# Designing a minibinder for a Ralstonia DUF192 protein

Exposed hydrophobic side chains offer a binder something to bury, but covering them can also cut nearby polar groups off from water. That is the problem at this site on a DUF192 domain-containing protein from Ralstonia, where leucines on a helix and neighboring loops lie among arginines and open stretches of backbone.

The target sequence is: MPLRFTHRLHVAGADMDCRVALAQSFLQRLRGLLGHPPLRAGQALWLARCSSIHTLGMRYPIDVVFLNRAGQVTKVCEAVPPLAARGSFGAASALEFRAGEAARLGIQPGMHVAWTN

The binder, a helical protein of 65 residues, starts as: NIKLRMALLEYRMLAGKHKQAADVLAKKEAEGNDQEQIDEAEDLLEVIERAMAKVARRIERELNA

Folding the sequences together gives this model.
């Protein structure tokens, strides 16, 4: 099944012209980006109920943004290489972007992140 | 050989991911559950198996280096 980038990303209340695919089920979260085309600029994958990620099976680096339950950014991990793991205490979910995208969108700890359908 | 050790680790971790997906599939089939979730688990297993095959070829290459 291809990823569906249907939701619109908002950072600090601003529409970032970025679309989000949601990984909510166990299987969707287990898969992550595995076997999908690399994310493009303006695309994100959101992993529900996620306080850590790994880049297992990936061939390219990604940016990872961790969020708490209130949707606030707890940690920004830039250019996480393949076969690595990252986590954030207090995180309730994670966003994955192509490497460099978090900086391009100006995403920093403490900012509020949300998306709309 | 650090490249070989990393490839072996990757293969082992992918095998763990494969087992997780296979366990979900077995549970859904036993429960007579949602065919959509069965199909999703089967697709994921195929994707993981392809990834493992690529890593296996990389392991073979490193052993011959």
């Amino acid at each position: 099944m291809p990823l569906r980038f249907t939701h619109r990303l908002h950072v600090a209340g601003a529409d970032m012209d970025c679309r989000v695919a949601l990984a909510q089920s166990f299987l969707q979260r287990l898969r992550g980006l595995l076997g999908h085309p690399p994310l493009r600029a303006g695309q994100a994958l959101w992993l529900a109920r996620c306080s850590s990620i790994h880049t297992l099976g990936m061939r390219y680096p990604i940016d990872v943004v961790f969020l708490n339950r209130a949707g606030q950014v707890t940690k920004v991990c830039e250019a996480v290489p393949p076969l690595a793991a990252r986590g954030s205490f207090g995180a309730a979910s994670a966003l994955e972007f192509r490497a460099g995208e978090a900086a391009r969108l100006g995403i920093q700890p403490g900012m509020h992140v949300a998306w709309t359908n | 050989n650090i490249k070989l050790r990393m490839a072996l680790l990757e293969y082992r971790m992918l095998a763990g991911k494969h087992k997780q997906a296979a366990d979900v599939l077995a549970k859904k089939e036993a429960e007579g559950n949602d065919q959509e979730q069965i199909d999703e688990a089967e697709d994921l297993l195929e994707v993981i198996e392809r990834a493992m095959a690529k890593v296996a070829r990389r392991i073979e290459r490193e052993l011959n280096a």

All structures and outcomes here are computed predictions about the interface, not measurements. Each mutant is made from the parent sequence, meaning the best design so far, and compared with it. Residues belong to the binder unless labeled as the target's.

## Mutant 1

Should L to R at position 14, K to R at 17, Q to Y at 37 and L to Y at 44 go into affinity maturation?

No; they are predicted to undermine binding severely. In the parent, L14 and K17 on the first helix touch target L56, K17 hydrogen-bonds to the backbone of target L30, and L44 on the second helix rests on target L30 and R31. Q37 only grazes target L27. The mutant cannot be placed reliably, so crowding by the larger side chains is only a possible explanation.

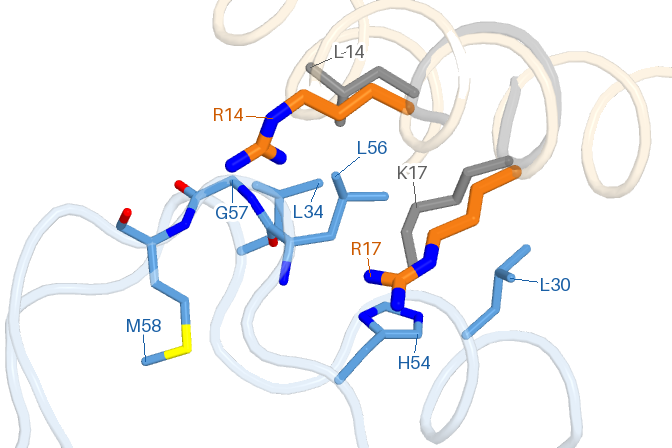
K to R at 17 and L to R at 14 are overlaid on the parent's pose, with old side chains gray, new ones orange, and target residues including L30 and L56 blue. Only one of the repeated predictions is pictured each time, with dashes for its possible hydrogen bonds; the description keeps to bonds found in a majority of the models.

## Mutant 2

Is E to F at position 40 a gain, a loss or a wash?

A large predicted loss. E40, on the second helix, lies against target L27. The new ring also reaches target M1, Q28 and R31, but the binder shifts and A41 loses target L27. The added contacts seem to come at the expense of the overall fit.

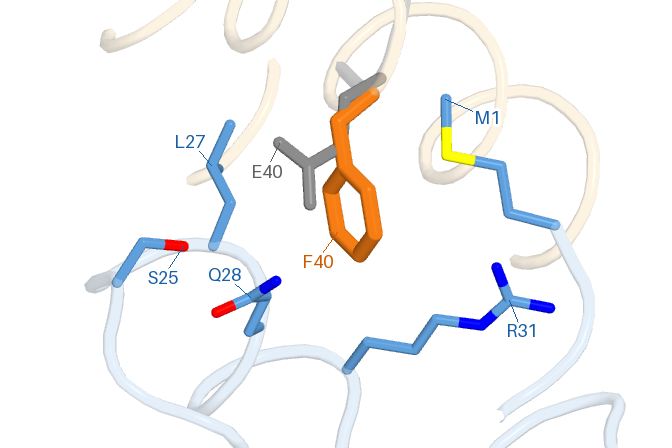
E to F at 40 is shown with target M1, L27, Q28 and R31.

## Mutant 3

Do A to S at position 22 and D to E at 43 leave the binder gripping the target better or worse than the parent does?

Better, by prediction. On the second helix, D43 hardly reaches target M1, whereas E43, one carbon longer, lies against it, hydrogen-bonds to its backbone and forms a salt bridge with target R31. Position 22 makes no lasting contact either way, so E43 is the likelier contributor, though it is not tested alone. Both mutations enter the parent sequence.

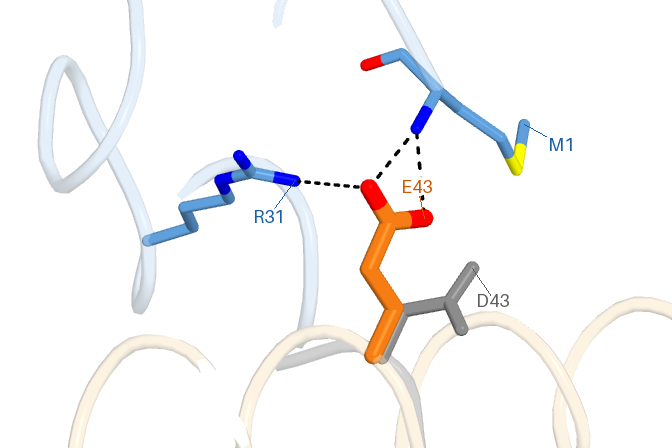
D to E at 43 is shown with target M1 and R31.

## Mutant 4

How is binding affected by L to F at position 14 and L to M at 44?

Very negatively, in the model. The two leucines cover target L56, L30 and R31, and their replacement leaves no dependable pose. Both new residues are hydrophobic, which suggests that shape matters at one or both positions.

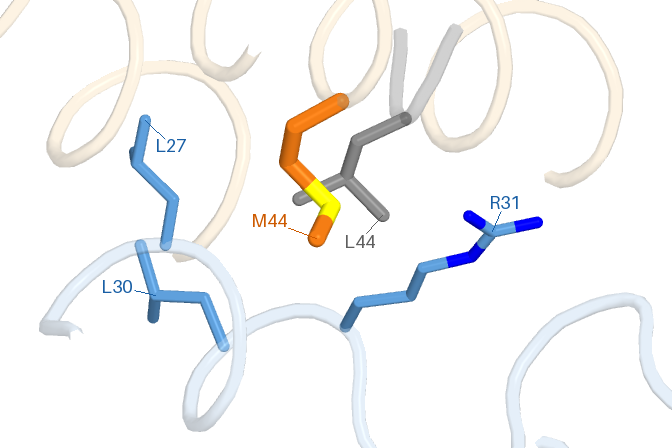
L to M at 44 is shown with target L27, L30 and R31.

## Mutant 5

What is the effect of Q to D at position 20?

Strongly negative for predicted binding. Q20, on the first helix, lies against target F26 and L30. Aspartate is shorter and charged, but with no trustworthy bound structure, the contacts do not explain why it costs so much in this parent.

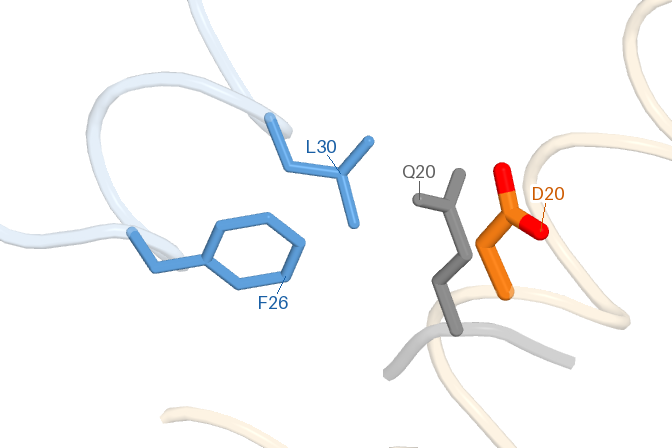
Q to D at 20 is shown with target F26 and L30.

## Mutant 6

Gain, loss or no change from A to F at position 51?

A predicted gain. Alanine makes no steady contact, while phenylalanine reaches from the second helix to target L34, G35 and G57. Glycines leave their backbone accessible, which probably gives the ring room to settle. E10 also picks up target L56, and K17 gains a hydrogen bond to target H54. F51 joins the parent sequence.

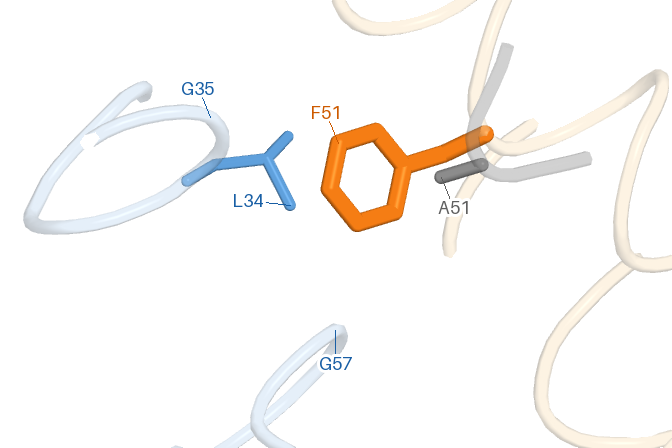
A to F at 51 is shown with target L34, G35 and G57.

## Mutant 7

Should K to F at position 17, A to L at 21, V to L at 47 and F to V at 51 go forward?

No; modelled binding falls sharply, and no clear pose emerges. Phenylalanine cannot supply K17's hydrogen bonds, and valine lacks F51's reach. The leucines add bulk where A21 skims target L27 and L30 and V47 meets target L34. Any of these could contribute.

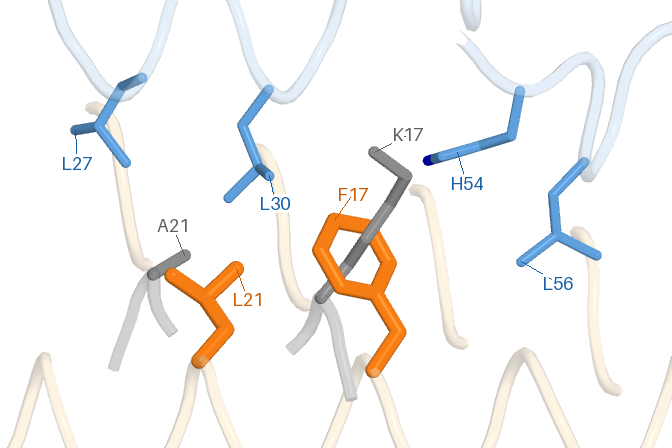
K to F at 17 and A to L at 21 are shown with target L27, L30, H54 and L56.

## Mutant 8

A quick check on Q to R at position 20 with R to K at 58: gain, loss or wash?

A heavy computed loss. R58, on the second helix, has no steady contact, so suspicion falls on replacing Q20 with a long, charged side chain beside target F26 and L30. The mutant's placement is too uncertain to confirm this.

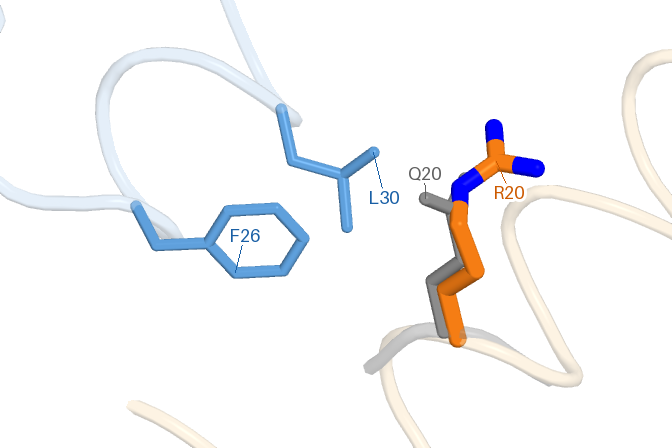
Q to R at 20 is overlaid on the parent's pose beside target F26 and L30.

## Mutant 9

Is binding better or worse with E to Y at position 40 and F to N at 51?

Far worse in the prediction, which finds no convincing pose. The ring against target L34, G35 and G57 is removed, and another appears beside target L27. This echoes mutant 2's trouble with an aromatic at 40, although the two mutations cannot be separated.

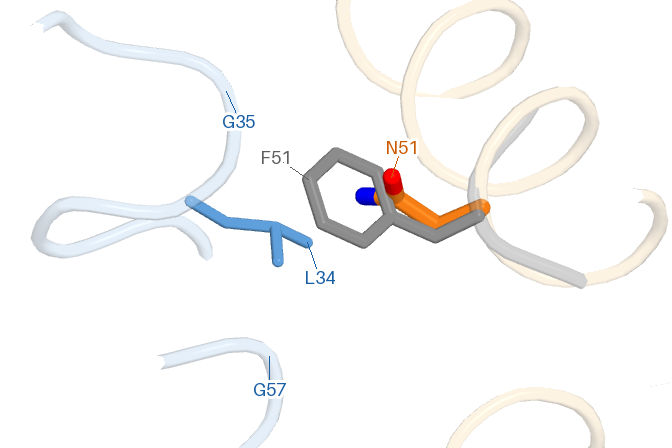
F to N at 51 is overlaid on the parent's pose beside target L34, G35 and G57.

## Mutant 10

How is binding affected by E to Q at position 10 and F to E at 51?

It isn't, really, according to the model. E10 rests on target L56 and L83, whereas Q10 only brushes target L56 and M58. Of F51's partners, E51 keeps just target L34. L14 moves from target L56 to L34, and K17 loses target H54 and L56. The thinner contacts do not explain the even result, and the parent sequence stays.

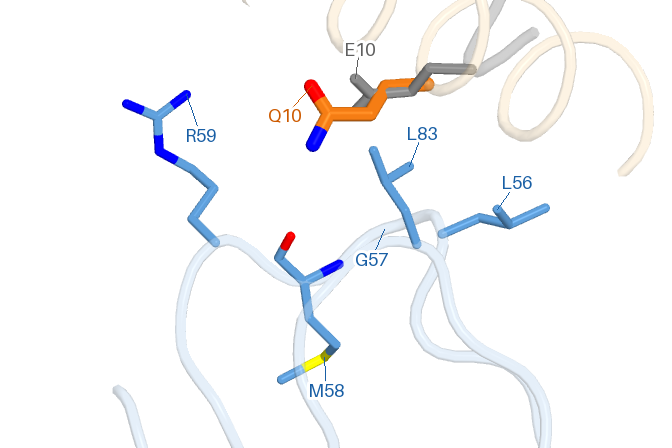
E to Q at 10 is shown with target L56, M58 and L83.

## Mutant 11

What is the predicted effect of Q to L at position 20?

Neutral. Leucine keeps glutamine's contact with target L30 but loses target F26. Extra hydrophobicity appears to buy nothing here, and the mutation is not kept.

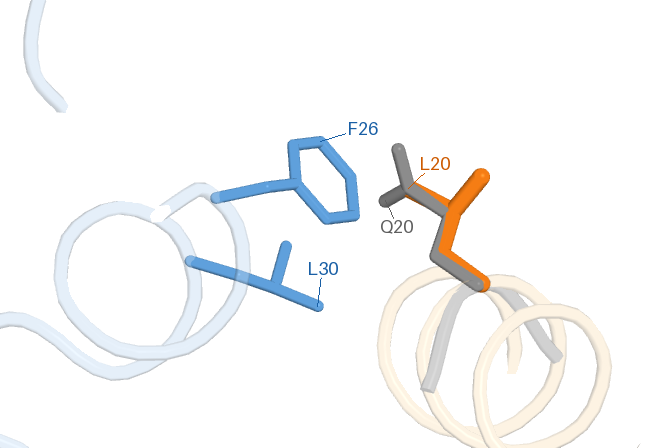
Q to L at 20 is shown with target F26 and L30.

## Mutant 12

Gain, loss or no change from E to R at position 10, Q to D at 20, V to F at 24 and V to A at 55?

A computed gain. R10 still touches target L83 and now hydrogen-bonds to the backbone of target L56 and M58, something glutamate is poorly equipped to do as a donor. F24 offers target F26 and L27 a broader surface than valine does, while position 55 stays out of contact. L14 trades target L56 for L34, and K17 loses target H54 and L56.

D20 touches only target L30. It is very costly alone in mutant 5, so its effect seems to depend on the surrounding sequence. No single mutation can take the credit, and all four enter the parent sequence.

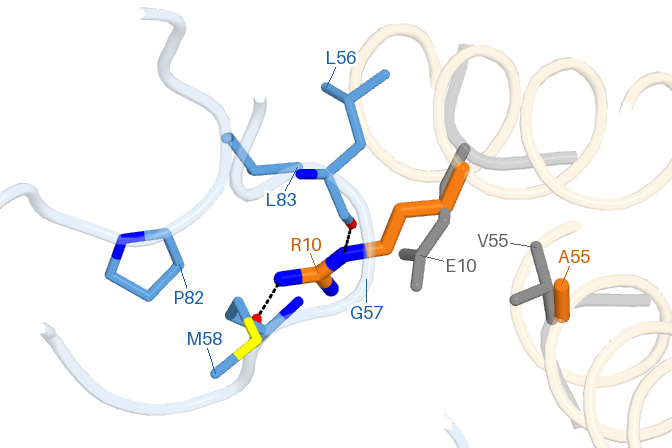
E to R at 10 and V to A at 55 are shown with target L56, M58 and L83.

## Mutant 13

Should D to G at position 20, F to M at 24, A to G at 41 and F to L at 51 be adopted?

No; expected binding drops steeply, with no settled pose. The rings against target F26, L27, L34 and G35 disappear. The glycines remove side chains that touch target L30 and L27, and may also loosen both helices.

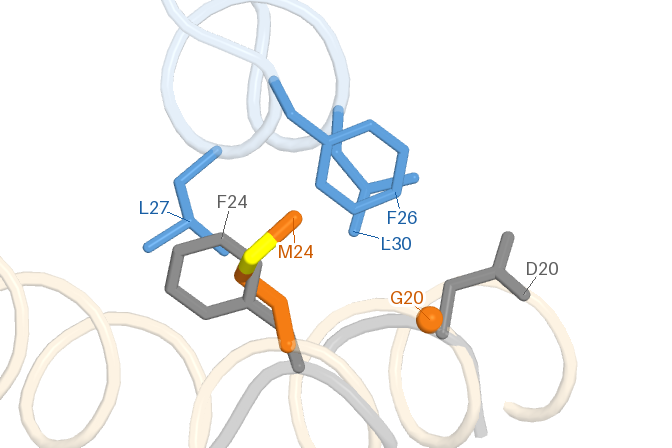
F to M at 24 and D to G at 20 are shown with target F26, L27 and L30.

## Mutant 14

Are R to E at position 10, D to Q at 20, Q to G at 37 and F to H at 51 a gain, a loss or a wash?

A predicted wash. E10 touches target G57 but lacks R10's backbone bonds, and H51 keeps target L34 but not G35. Positions 20 and 37 keep their partners, and E40 gains target M1. Restoring Q20 might offset the losses, though the contacts do not show it. The parent sequence is unchanged.

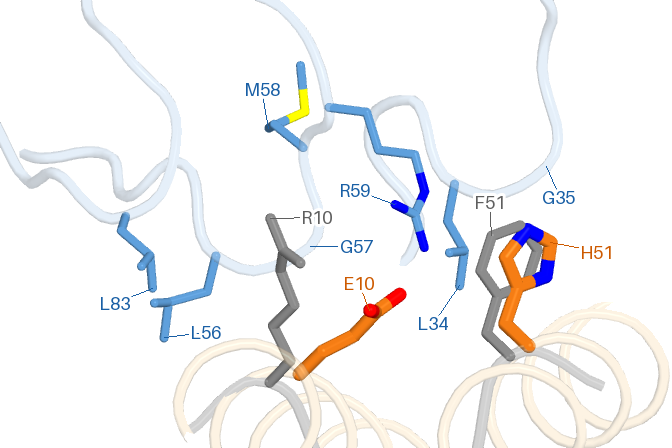
R to E at 10 and F to H at 51 are shown with target L34, G35, G57 and L83.

## Mutant 15

With K to V at position 17 and F to Y at 24, does the binder hold the target more or less tightly than the parent does?

Much less tightly, as modelled. Y24 keeps the contacts with target F26 and L27. V17 still touches target L30 but cannot hydrogen-bond to its backbone, and R10 loses its bond to target L56. The missing bonds are a plausible cause.

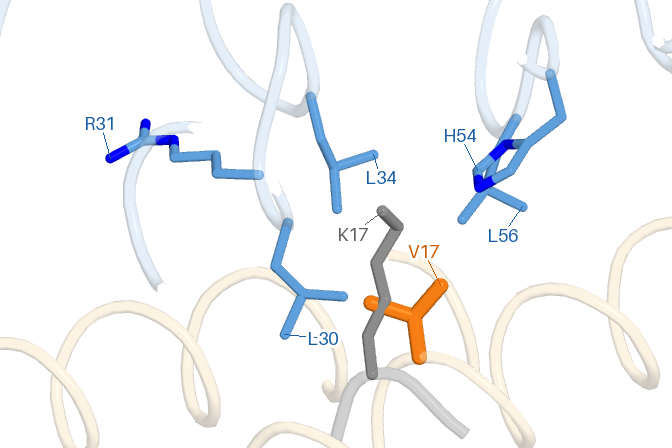
K to V at 17 is shown with target L30, H54 and L56.

## Mutant 16

How does K to V at position 17 alone affect binding?

Negatively, the model predicts. Valine touches target L30 and L56, but lysine's backbone bond is gone, and E43 no longer lies against target M1. Hydrophobic contact seems a poor substitute for that bond. The drop is smaller than in mutant 15, suggesting that Y24 adds a cost there.

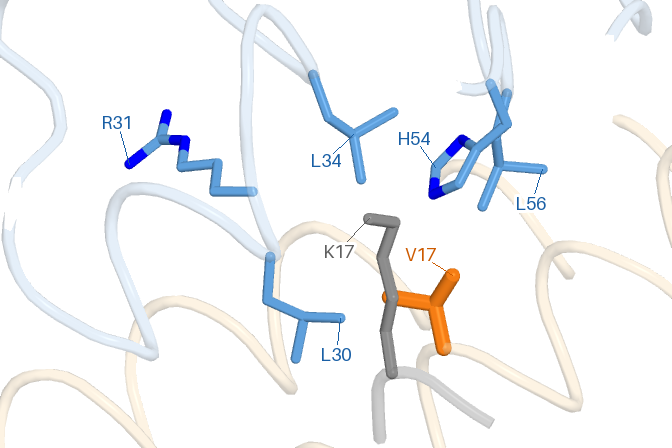
K to V at 17 is shown among target L30, R31, L34, H54 and L56.

## Mutant 17

What is the effect of L to M at position 14, D to G at 20, A to G at 21 and I to K at 48?

Sharply negative for computed binding, with no reliable pose. In the parent, L14 and D20 meet target L34 and L30, which I48 and A21 respectively graze. Adjacent glycines may weaken the first helix, and lysine may bring an unwelcome charge near target L34.

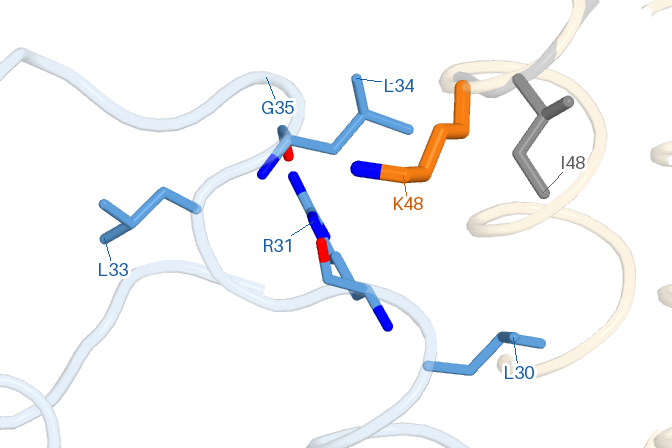
I to K at 48 is overlaid on the parent's pose near target R31, L34 and G35.

## Mutant 18

Gain, loss or no change from K to R at position 17 and A to V at 21?

A predicted loss. Arginine preserves the backbone bond to target L30, and V21 presses on target L27 and L30, where alanine hardly reaches. However, D20 and L44 both lose target L30, so the added bulk may displace existing contacts.

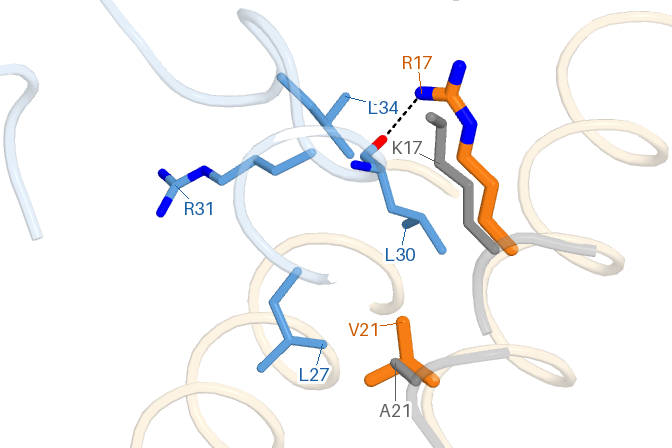
K to R at 17 and A to V at 21 are shown with target L27 and L30.

## Mutant 19

Should K to L at position 17 go into affinity maturation?

No; it is expected to weaken binding. Like valine, leucine touches target L30 without bonding to its backbone. L9 gains target L83, but R10 loses its bond to target L56, and M13 and E43 lose their packing against target H54 and M1, respectively. Lysine probably helps position the wider interface.

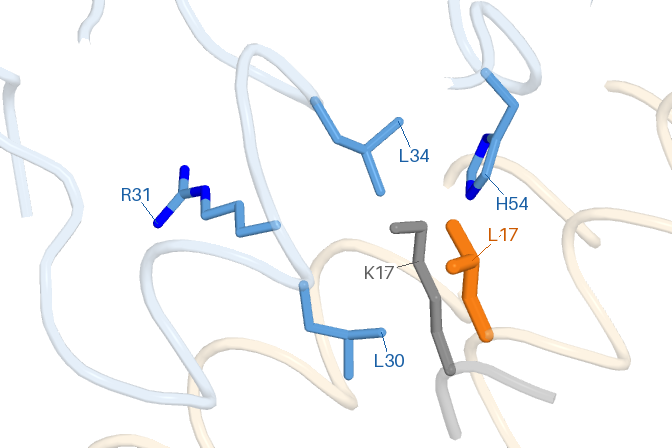
K to L at 17 is shown with target L30, R31, L34 and H54.

## What does this target want from a binder?

The best design is mutant 12, which carries the mutations of mutants 3 and 6 and is predicted to bind far better than the start, with a confidently modelled interface.

Its sequence is: NIKLRMALLRYRMLAGKHKDASDFLAKKEAEGNDQEQIDEAEELLEVIERFMAKAARRIERELNA

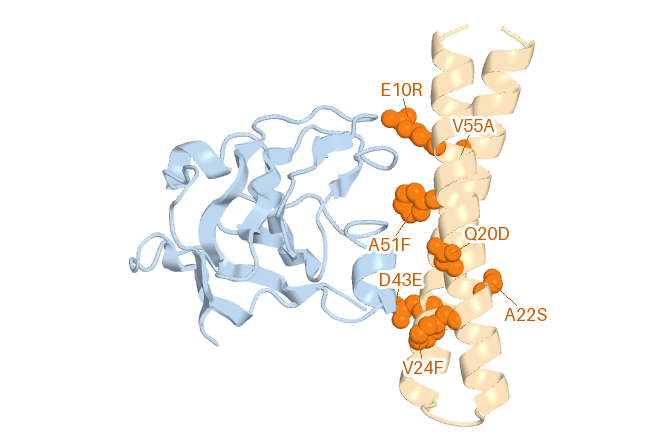
The final complex shows the target in pale blue and the binder in pale orange, with side chains that differ from the start as orange spheres.

The predictions favor a fitted hydrophobic face across two helices. F24 and A41 cover target L27, L44 meets target L30 and R31, and L14, V47 and F51 surround target L34. M6 and M13 extend the face to target L83, H54 and L56. Phenylalanine at 51 is the only improvement isolated by a single mutation, although glutamate and histidine are tolerated there in combinations.

They also favor long polar side chains that reach the target's backbone. The clearest case is lysine at 17, bonded to target L30. Glutamate at 43 and arginine at 10 play similar roles at target M1 and at target L56 and M58, but both arrive with other mutations, and R10 can be replaced in one combination without evident cost.

The predictions disfavor hydrophobic replacements at 17, aromatic rings at 40, and added bulk at 17 and 21 together. Charge at 20 is risky and depends on context. Replacing L14 or L44, or putting several glycines into the helices, accompanies large predicted losses, though always alongside other mutations.